Biochemist: The target is the PepSY domain-containing protein from Photobacterium leiognathi: MLFTQHSFADPTDEAPEVIGIPTAVKILEKSGYYDFRKIKVVREYNEIAVDARNKEGHRVELEMDLYTGEVVQEQLD

The starting antibody Fv has a heavy chain (HC) and a light chain (LC), each numbered sequentially: VH: QVQLQESGPGLVKPSETLSLTCTVSGFSIRRGGWHWVRQAPGKGLEWLGVILARGRTNYNTPFTSRLTISVDTSKNQFSLKLSSVTAADTAVYYCARSRGDNIRHWGQGTLVTVSS VL: EIVLTQSPDFQSVTPKEKVTITCRASQSVSDDLHWYQQKPDQSPKLLIKHASDLKSGIPSRFSGSGSGTDFTLTINSLEAEDAATYYCQQDFDGLWTFGQGTKLEIK

Backbone model:
């Protein structure tokens, strides 16, 4: 897991680029999420809200960091 | 897991400032949108405003001159101040957390009565 | 400001009957219209997201439909525990509005 080496630790801080929906979907698919019903970018929260199924088949509500792609919250729908 | 709890005085005198605090547990207040919604007795829900992760606020138009929402990240709390209150401001006040464009988590609500 | 107008304001309903509640937006909100249920002395509860996406654990007798300006919440066979007030809600440009509410009571 390499995100900690390349993201929040940089003290020179240019405004980071958002990861974009296609990249967010690739990250989530690689982690086993599927059946995406809604993806909403909420720049004001620095998050992507995703409605999907986890690899156990449960409907889940995800909150994903807009800049790193980290899944910061998963809750059953 | 995410829990919100309102606290503050239940009685406020007219012309004074109504002040409430929402304590958040189970999630960092640095993420998401943090709302105040109120409900006058026997009436519907009225959205007051939101404070966002970056500190930006959006207030419902009738309240722009009287309402302040603020955040204290060290205490994981956000607050409501409503100045120059009247009896019309008597309501149950809810704090709430949004996910995307809807409210996922509600506090239990606290009744504030504006009376002499 | 986007005004959400619900209909009816109040309805007394016999159990097992179908109930239809409407929400009309003063301008298009696409499918970003959500429904909440509030039972007496309780906080509101999210029922339906994005016009038609029923939350897990909500009984299948609840359904939602619509897009743009006209939205409907349907309860296909009303049960006693469905007595509550129902609200629609939208978010446009970060300025949130709720409908005025529809109260359902059991006859």
């Amino acid at each position: 897991m390499l995100f900690t080496q390349h993201s929040f630790a940089d003290p020179t801080d240019e405004a980071p680029e958002v990861i974009g929906i296609p990249t967010a979907v690739k990250i989530l698919e690689k982690s086993g999420y599927y059946d995406f019903r809604k993806i909403k970018v909420v720049r004001e929260y620095n998050e992507i809200a995703v409605d999907a199924r986890n690899k156990e088949g449960h409907r889940v509500e995800l909150e994903m960091d807009l800049y790193t792609g980290e899944v910061v919250q998963e809750q059953l729908d | 897991q995410v829990q919100l709890q309102e606290s503050g005085p239940g009685l406020v005198k007219p012309s004074e400032t109504l002040s409430l605090t929402c304590t958040v547990s189970g999630f960092s207040i640095r993420r998401g949108g943090w709302h105040w919604v109120r409900q006058a007795p026997g009436k519907g829900l009225e959205w007051l405003g939101v404070i966002l992760a970056r500190g930006r606020t959006n207030y419902n138009t009738p309240f722009t001159s009287r309402l302040t929402i603020s955040v204290d990240t060290s205490k994981n709390q956000f607050s409501l101040k409503l100045s120059s209150v009247t009896a019309a401001d008597t309501a149950v006040y809810y704090c709430a957390r949004s996910r995307g464009d809807n409210i996922r988590h509600w506090g239990q609500g606290t009744l504030v009565t504006v009376s002499s | 400001e986007i005004v959400l107008t619900q209909s009816p304001d109040f309805q007394s309903v016999t159990p097992k009957e179908k109930v239809t509640i409407t929400c009309r937006a003063s301008q298009s909100v696409s499918d970003d219209l959500h429904w909440y249920q509030q039972k007496p002395d309780q906080s509101p509860k999210l029922l339906i997201k994005h016009a038609s996406d029923l939350k897990s654990g909500i009984p299948s007798r609840f359904s939602g439909s619509g897009s743009g300006t006209d939205f409907t919440l349907t309860i296909n066979s009303l049960e006693a525990e469905d007595a509550a007030t129902y609200y629609c809600q939208q978010d446009f440009d970060g300025l949130w509005t709720f409908g005025q509410g529809t109260k359902l009571e059991i006859k």

Structural biologist: All structures and outcomes here are computed rather than measured, with each effect judged from a predicted interface.

Biochemist: What does HC R56P, in CDR-H2, do?

Structural biologist: It gives a better predicted binder and becomes the baseline. The arginine only grazes target E44, and the proline has no lasting contact, so contacts don't explain the gain. Proline restricts the backbone and may steady the loop.

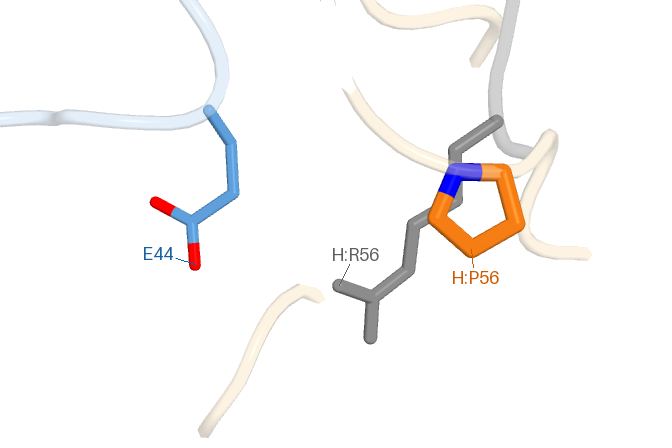
HC R56P near target E44, with the old side chain gray, the new one orange and target residues blue. Only one of the repeated predictions is pictured each time, with dashes for its possible hydrogen bonds; the text follows the consensus of the predictions, so the two can differ.

Biochemist: And HC L52T, in the same loop?

Structural biologist: This mutant is a better predicted binder too, and the edit joins the baseline. Leucine rests against target E44 and Y45, while threonine keeps only Y45. Elsewhere, LC D91 replaces HC D101 in a salt bridge with target K40. A smaller, more polar side chain may sit more comfortably beside this helical patch.

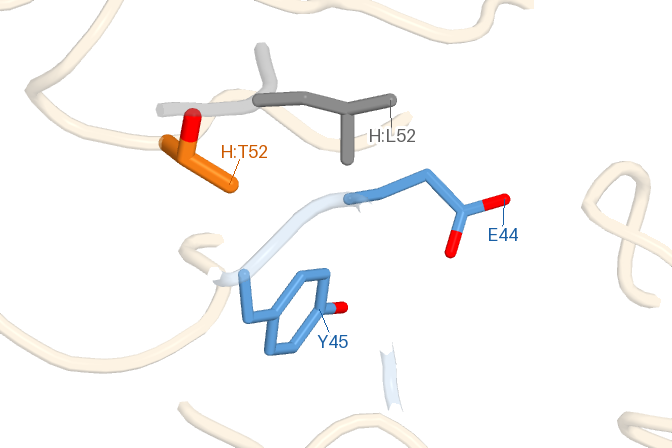
HC L52T with target E44 and Y45.

Biochemist: What about tryptophan there, HC T52W?

Structural biologist: That is a poorer predicted binder, so threonine stays. Tryptophan still lies against target Y45, but HC S98 loses its hydrogen bond to that tyrosine. Salt bridges from HC R31 to target D65 and LC D53 to target R37 also go, and HC D101 nears the like-charged target D51. Despite some new contacts, the bulky ring seems to disturb the wider fit.

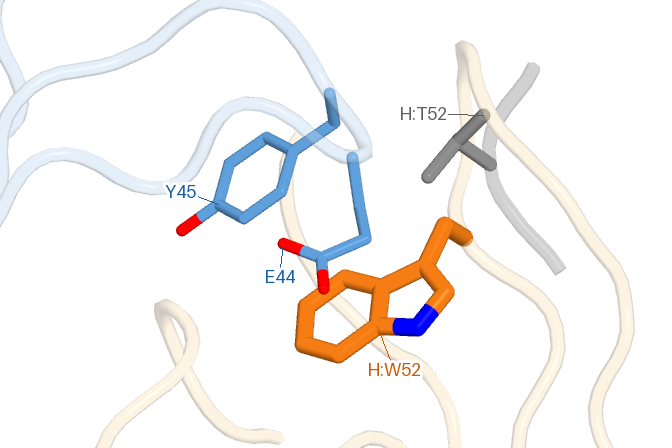
HC T52W with target E44 and Y45.

Biochemist: How does LC K55L, in CDR-L2, fare?

Structural biologist: Predicted binding is about the same, and the baseline stands. Lysine lies against target D77 and hydrogen-bonds to its backbone. Leucine keeps just the packing, which suggests that the hydrogen bond is dispensable.

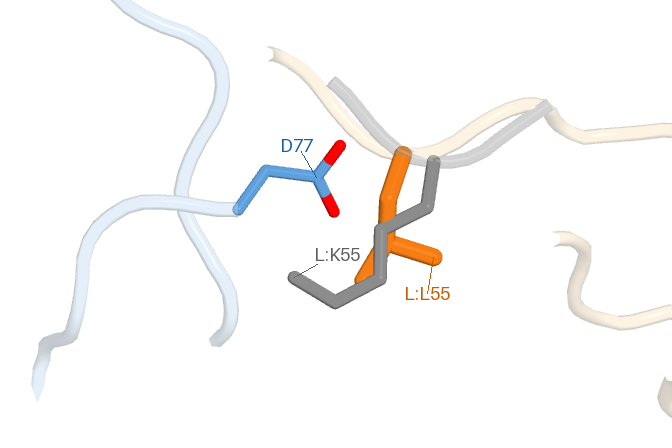
LC K55L beside target D77.

Biochemist: Back in CDR-H2, what comes of HC R54K?

Structural biologist: A comparable predicted binder, which isn't carried forward. Arginine only brushes target N46 and D65, and lysine finds no steady partner. The edit preserves the charge, and there is apparently little contact to lose.

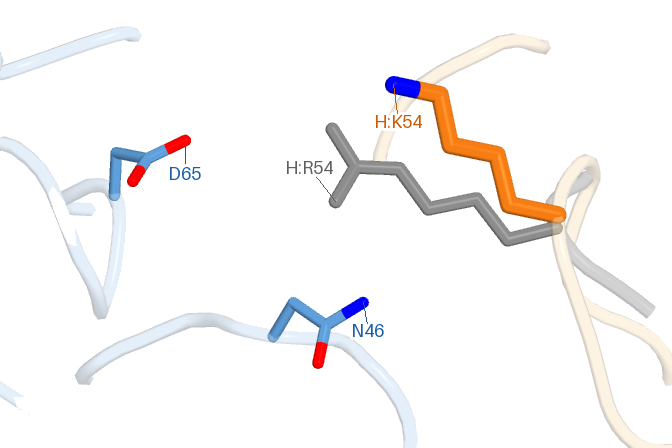
HC R54K with target N46 and D65.

Biochemist: What about the framework edit LC K49Q?

Structural biologist: The mutant is a far poorer predicted binder, so lysine stays. It forms salt bridges with target D51, E61 and D77, whereas with glutamine the antibody cannot be placed confidently on the target. A neutral amide cannot balance that acidic cluster, so the positive charge probably anchors the interface, even from outside the CDRs.

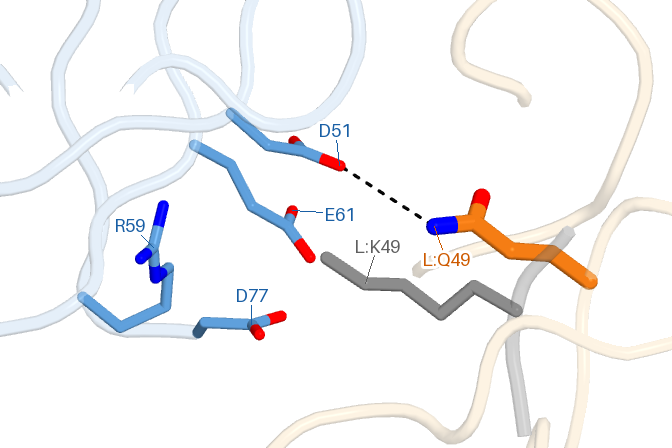
LC K49Q with target D51, R59, E61 and D77.

Biochemist: And HC G33D, in CDR-H1?

Structural biologist: Also a much poorer predicted binder, and it is dropped. Glycine lightly touches target Y45, and the aspartate mutant has no reliable binding arrangement. Added bulk, added charge or lost backbone freedom could each be responsible.

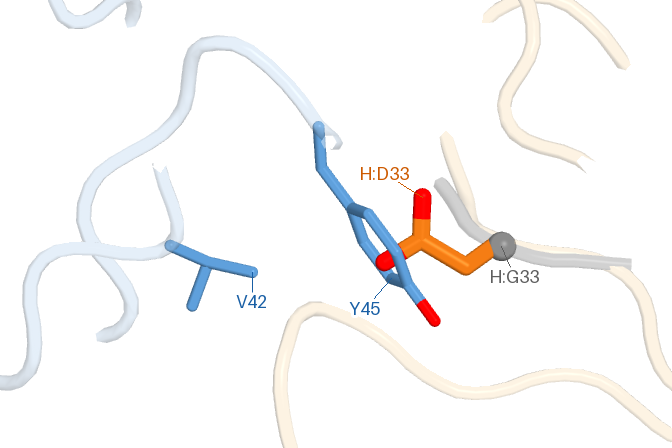
HC G33D laid onto the baseline's pose, with target V42 and Y45.

Biochemist: What happens next door with HC G32T?

Structural biologist: Predicted binding hardly changes, so the baseline holds. Both residues just skim target Y45, E47 and E63. The HC G100 backbone gains a hydrogen bond to target E47, and target K40 trades LC D91 for HC D101. This position seems to have room for a small side chain.

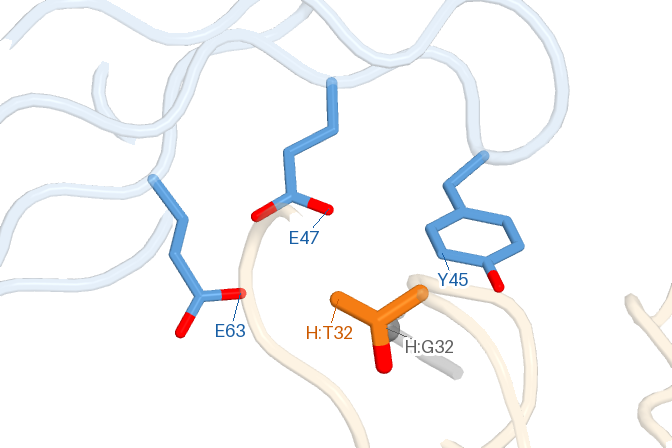
HC G32T with target Y45, E47 and E63.

Biochemist: How about LC D31Q, in CDR-L1?

Structural biologist: It is a similar predicted binder and isn't kept. The aspartate's salt bridge to target K38 disappears, and glutamine makes no persistent contact, while the HC G100 backbone gains a hydrogen bond to target K40. Either that compensates or the bridge contributes little, as is common for exposed ion pairs.

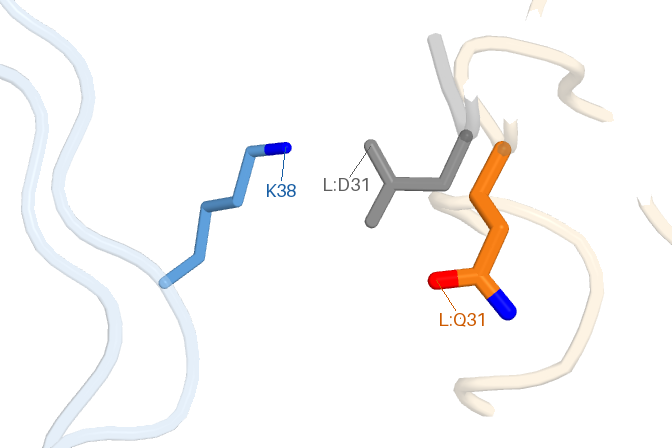
LC D31Q near target K38.

Biochemist: What does HC G33W give?

Structural biologist: A far poorer predicted binder, leaving the baseline as it is. Glycine's glancing contact with target Y45 gives way to a complex too uncertain to interpret. Tryptophan is neutral, so charge alone is unlikely to explain this position's sensitivity.

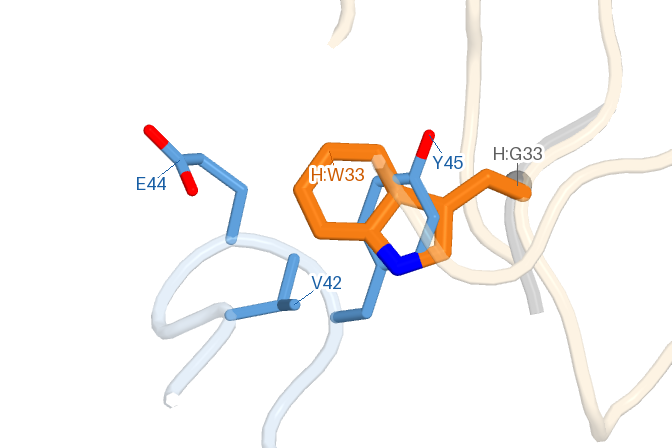
HC G33W laid onto the baseline's pose, with target V42, E44 and Y45.

Biochemist: And a positive residue there, HC G33R?

Structural biologist: Again the mutant is a much poorer predicted binder and is discarded. Arginine might seem suited to the acidic residues around target Y45, yet no trustworthy placement emerges. With both charges disfavored, space or backbone shape looks more important.

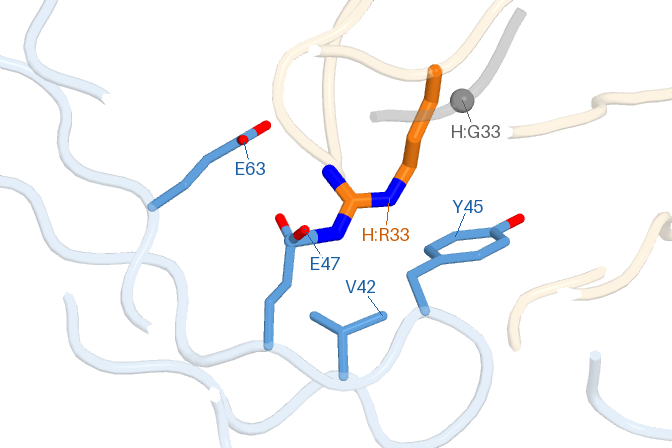
HC G33R with target V42, Y45, E47 and E63.

Biochemist: What about leucine, HC G33L?

Structural biologist: It is a poorer predicted binder, though less severely, and glycine stays. Leucine packs against target Y45, which glycine scarcely reaches, but the hydrogen bond from HC S98 to that tyrosine is lost. Taken together, these edits suggest that a side chain here crowds the tyrosine's site or distorts the loop.

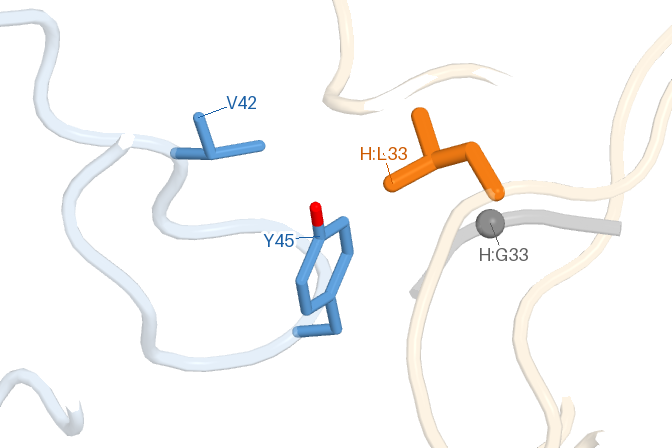
HC G33L with target V42 and Y45.

Biochemist: How does LC D53I, in CDR-L2, turn out?

Structural biologist: Isoleucine makes a poorer predicted binder and is not adopted. Aspartate forms salt bridges with target R37 and R59, although it sits near the negative target D51. Isoleucine merely packs against target R37. The bridges apparently matter more than relief from that repulsion or a new hydrogen bond from the HC G100 backbone to target K40.

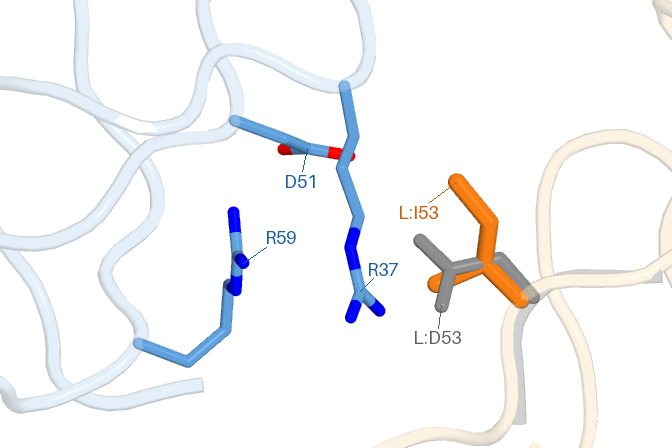
LC D53I with target R37, D51 and R59.

Biochemist: And LC D91T, in CDR-L3?

Structural biologist: As a predicted binder it is level with the baseline, which stays. The salt bridge to target K40 goes, and threonine has no regular partner. Meanwhile HC T52 meets target E44, and the HC G100 backbone hydrogen-bonds to target Y45 and E47. Those gains may cushion the loss, as may LC D32, which also pairs with target K40.

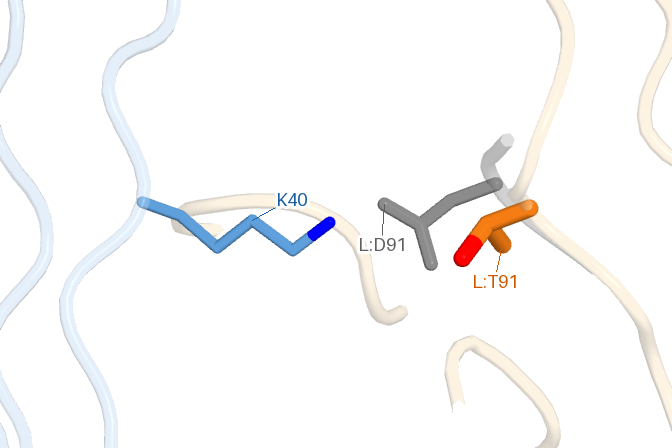
LC D91T near target K40.

Biochemist: What is the effect of LC K55H?

Structural biologist: The result is a far poorer predicted binder, so lysine remains. In place of its packing and hydrogen bond at target D77, there is no dependable model of the complex. Since leucine is tolerated, losing the charge is not a sufficient explanation. The rigid, polar ring may fit badly, but the contacts can't settle that.

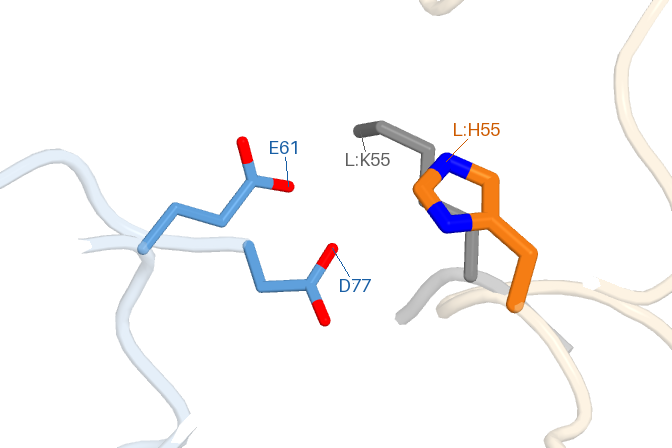
LC K55H with target E61 and D77.

Biochemist: How about LC W96Y, in CDR-L3?

Structural biologist: This is a better predicted binder and becomes the baseline. Tryptophan has no consistent target contact, and tyrosine only just reaches target Y45. Hydrogen bonds appear from HC R54 to the backbone of target E44, and from the HC G100 backbone to target K40. The smaller ring may let neighboring loops settle, though the latter bond also appears in mutants that bring no gain.

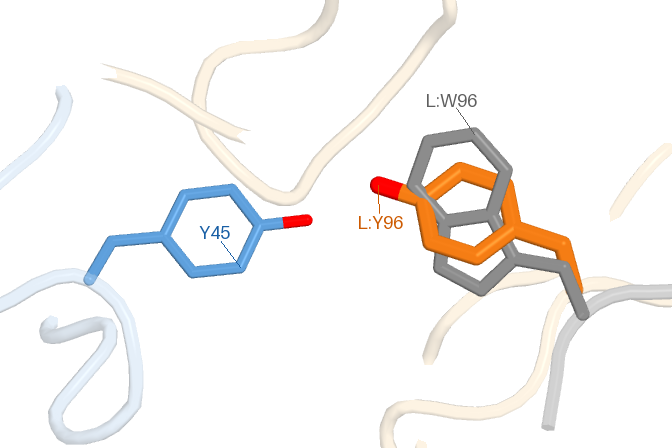
LC W96Y near target Y45.

Biochemist: And HC S98D, in CDR-H3?

Structural biologist: Against the new baseline it is a poorer predicted binder, so serine stays. Aspartate keeps the hydrogen bond to target Y45 and adds packing, but HC R54 loses its bond to the backbone of target E44. A negative charge may be unwelcome on this acidic stretch.

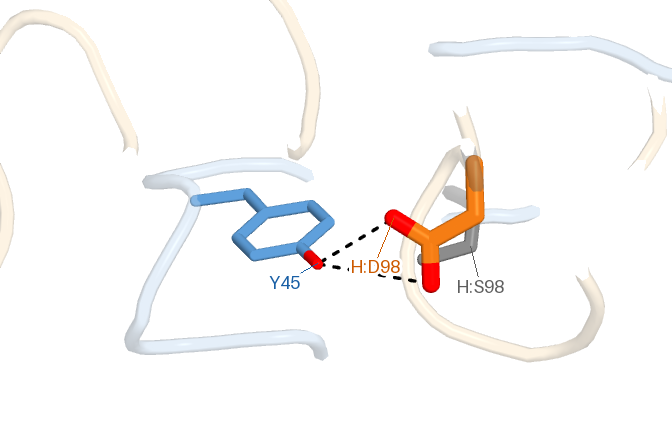
HC S98D beside target Y45.

Biochemist: Which design comes out best overall?

Structural biologist: The one carrying HC R56P, HC L52T and LC W96Y, a far better predicted binder than the start, with a confidently modelled interface: VH: QVQLQESGPGLVKPSETLSLTCTVSGFSIRRGGWHWVRQAPGKGLEWLGVITARGPTNYNTPFTSRLTISVDTSKNQFSLKLSSVTAADTAVYYCARSRGDNIRHWGQGTLVTVSS VL: EIVLTQSPDFQSVTPKEKVTITCRASQSVSDDLHWYQQKPDQSPKLLIKHASDLKSGIPSRFSGSGSGTDFTLTINSLEAEDAATYYCQQDFDGLYTFGQGTKLEIK

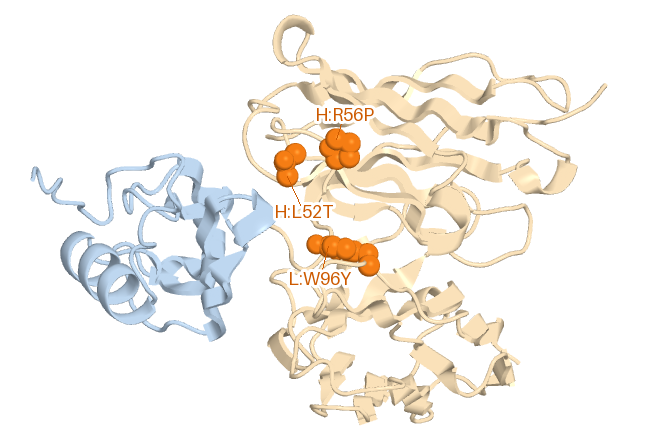
The whole final complex, target pale blue and binder pale orange, with HC R56P, HC L52T and LC W96Y as orange spheres.

Biochemist: So what does this target want from a binder?

Structural biologist: The predictions favor matched charges across its strands: a positive residue at LC 49 for target D51, E61 and the nearby loop residue D77, and a negative one at LC 53 for target R37 and R59. In the model, HC R31, R97, R99 and R104 also pair with target acids, and LC D32 with target K38 and K40, though no edit tests them. The bridges from LC D31 and LC D91 appear individually expendable.

Around the helix bearing target E44 and Y45, the predictions favor compact, neutral residues: glycine at HC 33, threonine at HC 52 and serine at HC 98. Just off the contact surface, they prefer proline at HC 56 and tyrosine over tryptophan at LC 96. They disfavor replacing HC G33, removing the charge at LC 49 or LC 53, and placing tryptophan at HC 52, aspartate at HC 98 or histidine at LC 55.